The target is the terminase large subunit from Enterobacterales, possibly a single domain of it: MSRKSYLNVNAANQYARDVVRGKIEVGRYVREACQRHLDNLNQEKATSFKYRFDKDRAEQAAKFIQLLPHTKGEWAFKRMPITLEPWQLFIVCSVFGWVHKGSRLRIRYSASLSPFSLTMH

The starting design is a 91-residue minibinder: DSNFVFKGIEFLVSDYKEELRAMGVDPSKYDEDSIVMVLRMFNDDGRVIMTLVVDFKKGTIEIVKLSPEVSESQKSFALQVGRVFLLADKQ

The site combines hydrophobic residues on the target's helices, including Y29, V30, I65, W87, I91, V95 and F96, with nearby basic residues R106 and R108. The binder meets it mainly through its N-terminal loop, strand 1 and helix 2. Every structure and outcome described here is a computational prediction rather than a measurement. Each step modifies the best design so far, the incumbent, and is compared with it.

## Step 1: S2N

The change S2N, in the binder's N-terminal loop, leaves the design about level by the score. S2 only grazes target W87, and N2 has no consistent partner. Although the pose shifts, bringing binder V5 against target Y29 and breaking the salt bridge from binder D89 to target R108, nothing is gained overall. The starting design stays.

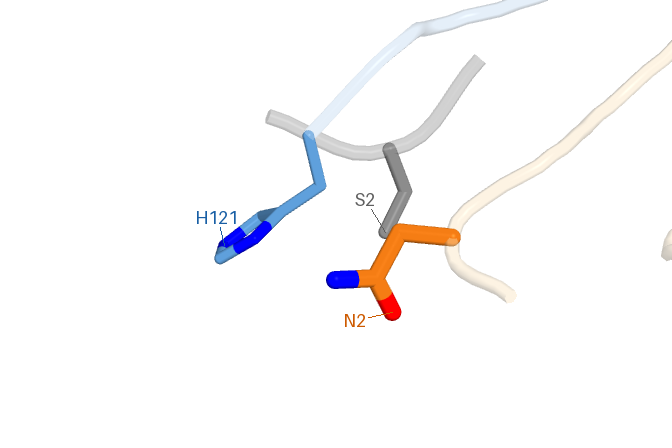
S2N is shown with target H121, with the old side chain gray, the new one orange and the target blue. Throughout, dashed lines are the polar contacts of just the one model drawn; the discussion ignores those that don't recur across predictions.

## Step 2: G46F and E72Y

Combining G46F in a loop with E72Y in helix 2 gives a design inferior by the score. In the incumbent, G46 brushes target Y29 and E72 makes no lasting contact. The variant cannot be placed reliably on the target, so contacts do not reveal which aromatic residue is responsible. Both are dropped.

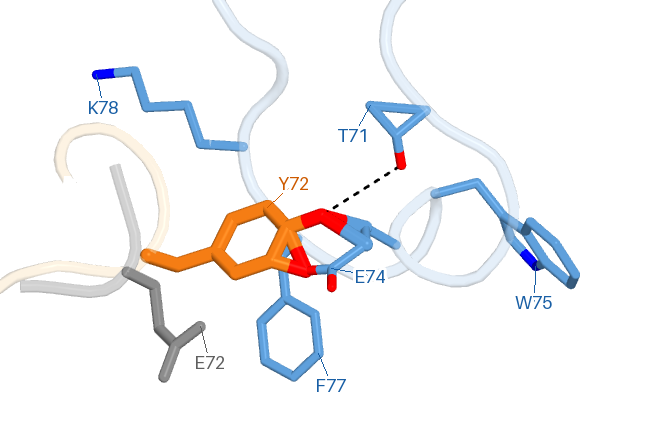
E72Y is shown with target T71, E74, W75, F77 and K78.

## Step 3: V5Y

By the score, V5Y in strand 1 is inferior, and it is not kept. The valine nestles against target V30, A33 and L118, whereas the tyrosine variant has no dependable pose. A compact side chain plausibly suits this patch better than a large ring.

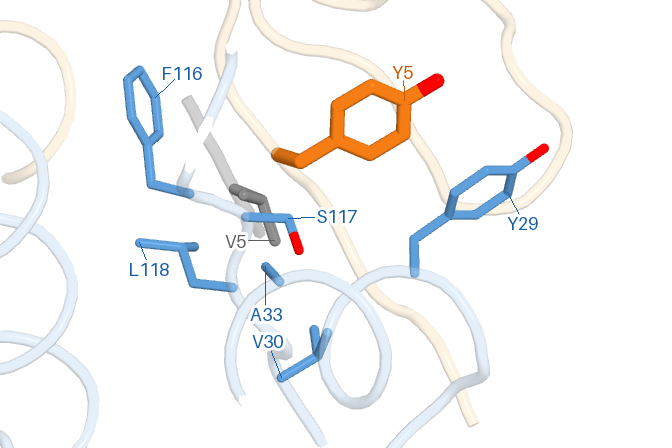
V5Y appears with target Y29, V30, A33 and L118.

## Step 4: G46K

The loop change G46K roughly ties with the incumbent by the score. Where glycine hardly reaches target Y29, lysine lies against the ring and forms a salt bridge with target E32. Binder D44 gains hydrogen bonds to the backbone of target R28 and Y29, and binder V5 reaches Y29, while binder Q80 loses target L68. The added contacts bring no net advantage, and glycine remains.

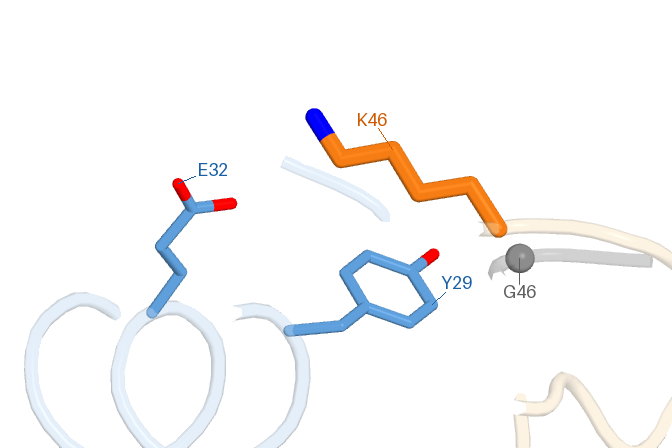
G46K is shown with target Y29 and E32.

## Step 5: L39K and V81F

With L39K in strand 2 and V81F in helix 2, the design is inferior by the score and is discarded. L39 has no regular target partner, V81 rests on target F96, and the variant's pose is uncertain. Phenylalanine may crowd the interface, or lysine may disturb the binder's fold, but the effects cannot be separated.

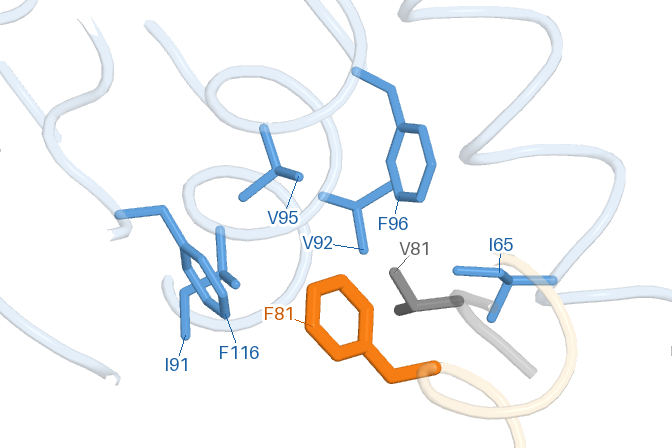
V81F appears with target I65, I91, V92, V95 and F96.

## Step 6: N43S and D89L

The loop change N43S, paired with D89L in helix 2, is inferior by the score. In the incumbent, which stays, N43 skims target Y29 and D89 forms salt bridges with target R106 and R108. Leucine cannot pair with these charges, a possible cost, though the second change and an unreliable pose leave the cause open.

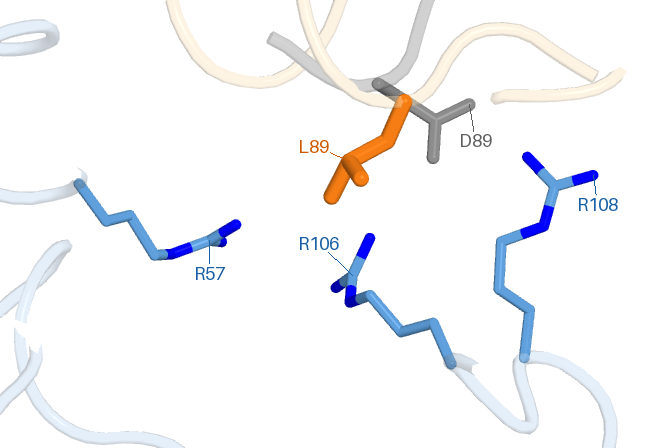
D89L, with the variant laid onto the earlier design's pose, is shown with target R57, R106 and R108.

## Step 7: V5S

V5S in strand 1 proves inferior by the score, so valine is retained. No trustworthy pose emerges. Serine is small and polar, and probably cannot replace the hydrophobic contact that valine makes with target V30, A33 and L118.

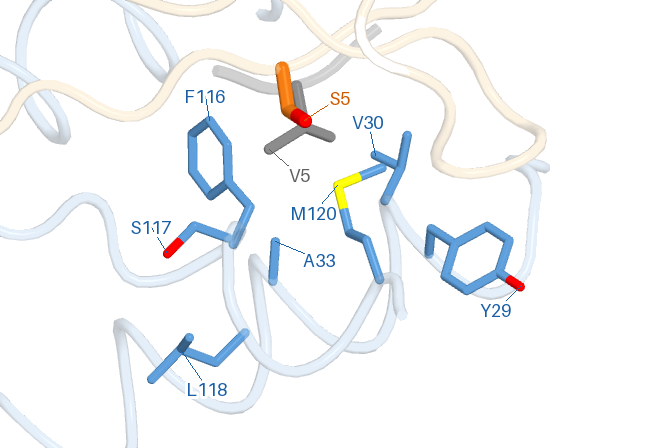
V5S is shown with target Y29, V30, A33 and L118.

## Step 8: E72L and V84H

Together, the helix 2 changes E72L and V84H are inferior by the score, and neither is kept. E72 has no stable target contact, while V84 sits against target I65 and F96. A polar histidine may suit that surface poorly, but the variant's placement is unresolved and neither change is tested alone.

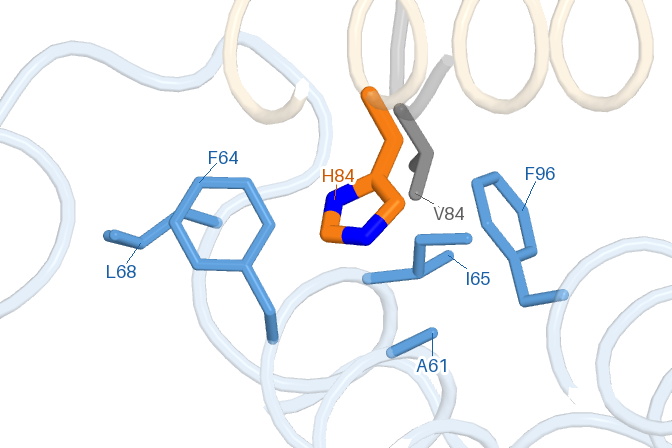
V84H appears with target A61, F64, I65, L68 and F96.

## Step 9: N3G

N3G in the N-terminal loop is comparable to the incumbent by the score and is not adopted. Asparagine leans on target W87, whereas glycine only brushes W87 and V30. Binder V5 meanwhile gains contact with target Y29. The side chain at position 3 therefore appears dispensable in this design.

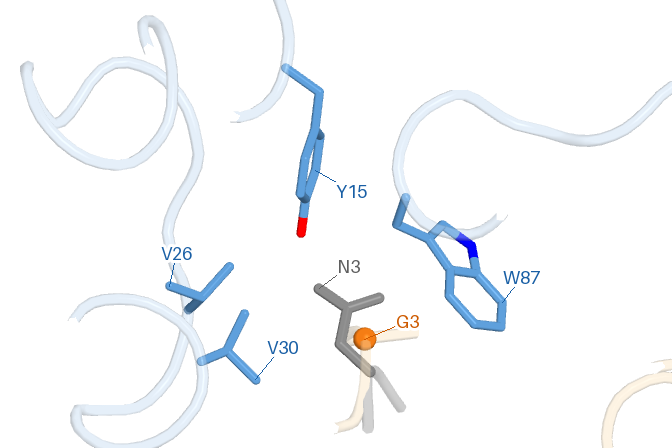
N3G is shown with target Y15, V26, V30 and W87.

## Step 10: F85A

F85A in helix 2 is far superior by the score, and the variant becomes the incumbent. Phenylalanine contacts target V95 and F96, while alanine keeps only F96. Binder V5 gains target Y29, but it also does so in steps that bring no benefit. The likelier explanation is that the ring is too bulky here and that alanine, which also favors helices, lets helix 2 settle against the target.

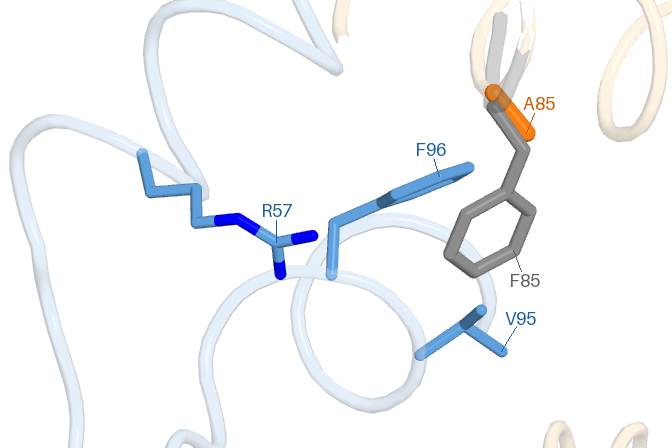
F85A appears with target R57, V95 and F96.

## Step 11: F6I

By the score, F6I in strand 1 is superior, and it is carried forward. Both side chains lie against target I91, and binder E10 loses its packing and salt bridge with target R108. The contacts do not explain the gain, though the smaller, branched residue may fit more comfortably.

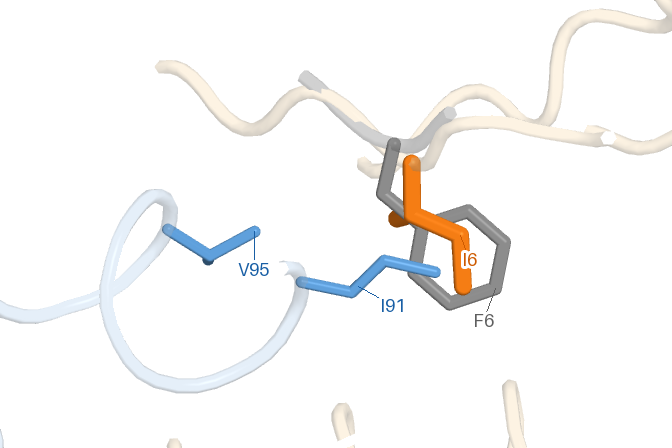
F6I is shown with target I91 and V95.

## Step 12: I9E

The strand 1 change I9E yields a design superior by the score, which takes over as incumbent. Isoleucine has no persistent target contact, and glutamate only grazes target Y109 and S110. Binder R83 also loses contact with target L68. A polar residue may suit this edge of the interface, but such faint contacts offer no firm explanation.

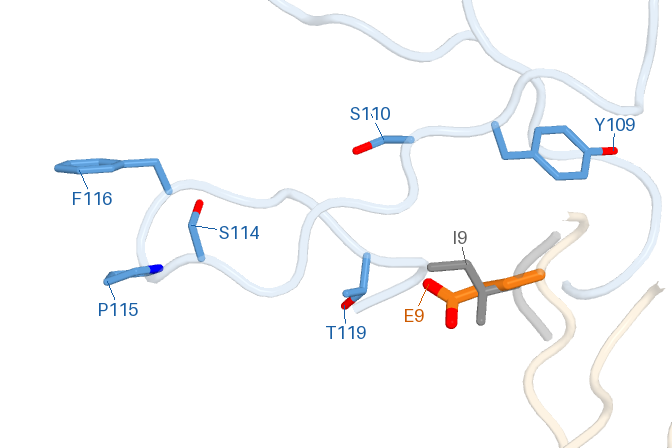
I9E appears with target Y109, S110, S114 and F116.

## Step 13: L39W and D89W

Introducing L39W in strand 2 and D89W in helix 2 makes the design far inferior by the score. L39 scarcely reaches target V95, while W39 presses on V95 and F96. Position 89 trades a salt bridge with target R106 for packing against I107. The pose moves, and binder N3 and D44 lose their hydrogen bonds to the target backbone at G27 to Y29. The added bulk seems to displace the binder, and both changes are rejected.

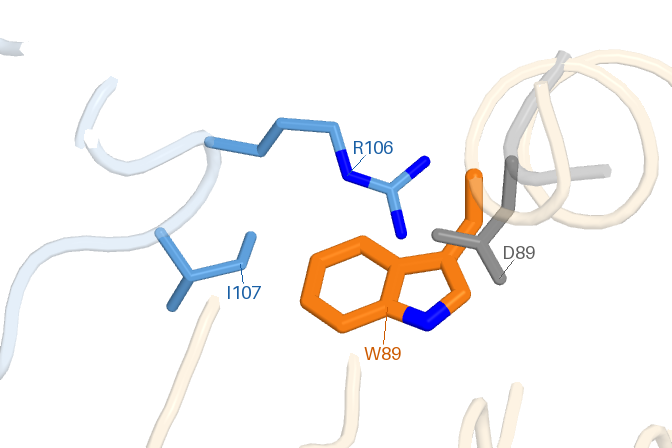
D89W is shown with target R106 and I107.

## Step 14: F56Y and A88L

F56Y in a loop and A88L in helix 2 are jointly superior by the score, and both are kept. Position 56 gives up a marginal contact with target R106. A88 only skims target F64 and R106, whereas L88 fits against target R57, Q60, A61, F64 and F96. Leucine plausibly fills unused space, although its contribution is not isolated from that of Y56.

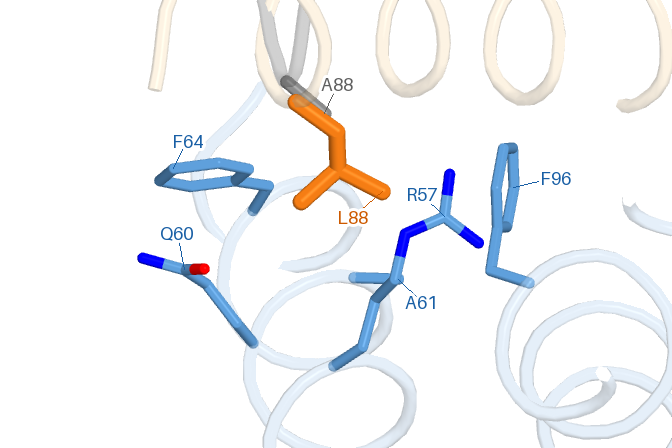
A88L appears with target R57, Q60, A61, F64 and F96.

## Step 15: V5Y and L88S

The pairing of V5Y in strand 1 with L88S in helix 2 is inferior by the score, so the incumbent stands. Y5 keeps target Y29 and A33, loses V30 and reaches F90, I91 and S94, in a shifted pose that brings binder M37 onto target V95. Of leucine's broad contact, S88 retains only a light touch on target F64. Either change could contribute, since V5Y alone is also inferior in step 3.

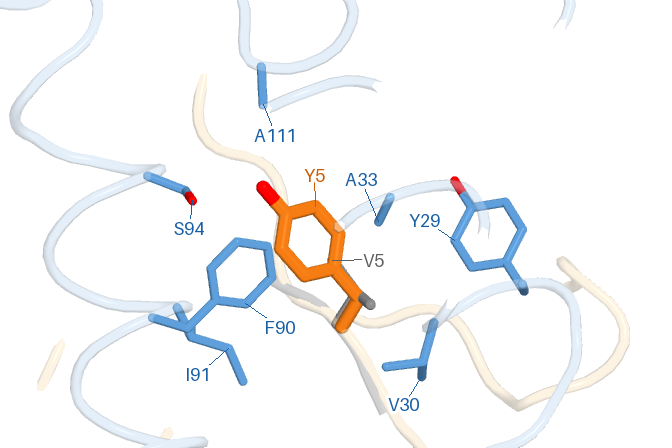
V5Y is shown with target Y29, V30, A33, F90, I91 and S94.

## Step 16: G8I

G8I in strand 1 is far inferior by the score and is set aside. Glycine just reaches target V95, while isoleucine packs against it. However, the pose changes, binder S2 and F4 lose target W87 and I91 respectively, and binder N3 loses its hydrogen bond to the backbone of target G27. The new side chain probably pushes the N-terminal segment out of place.

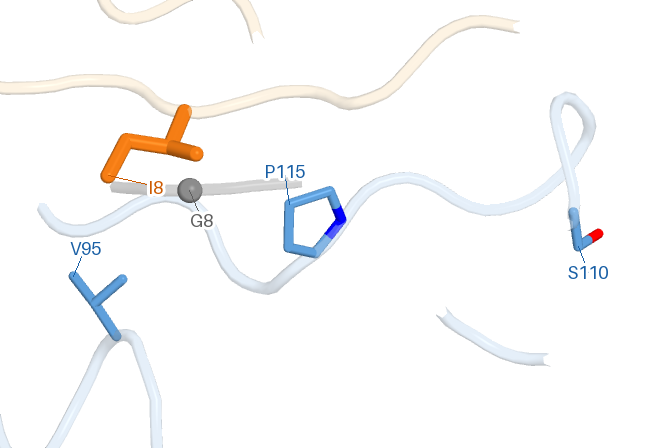
G8I appears with target V95, S110 and P115.

## The final design and the target's preferences

The best design carries F6I, I9E, F56Y, F85A and A88L: DSNFVIKGEEFLVSDYKEELRAMGVDPSKYDEDSIVMVLRMFNDDGRVIMTLVVDYKKGTIEIVKLSPEVSESQKSFALQVGRVALLLDKQ

It is far superior to the starting design by the score, and its interface is predicted with confidence.

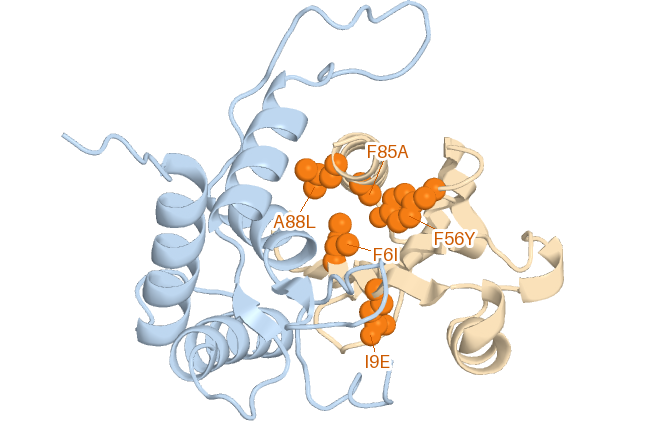
The final complex is shown with the target pale blue, the binder pale orange and side chains that differ from the start as orange spheres.

The predictions favor a hydrophobic binding face with carefully sized side chains. On binder helix 2, F77 covers target I65, Q88, I91 and V92, while V81, V84, A85 and L88 gather around target F96. Alanine is strongly preferred to phenylalanine at 85. Leucine at 88 and valine at 81 and 84 also appear favorable, though that evidence comes from paired changes.

Near the binder's N-terminus, F4 lies against target W87 and I91. The favored strand 1 has valine at 5 facing target Y29, V30 and A33, isoleucine at 6 facing target I91 and V95, glycine at 8 and glutamate at 9. Binder N3 and D44 add modelled hydrogen bonds to the target backbone at G27 to Y29.

The predictions disfavor tyrosine or serine at binder position 5, isoleucine at 8, and tryptophans at 39 and 89 together. Extra bulk is expected to help where it fills free space, and to hurt where it displaces the rest of the interface.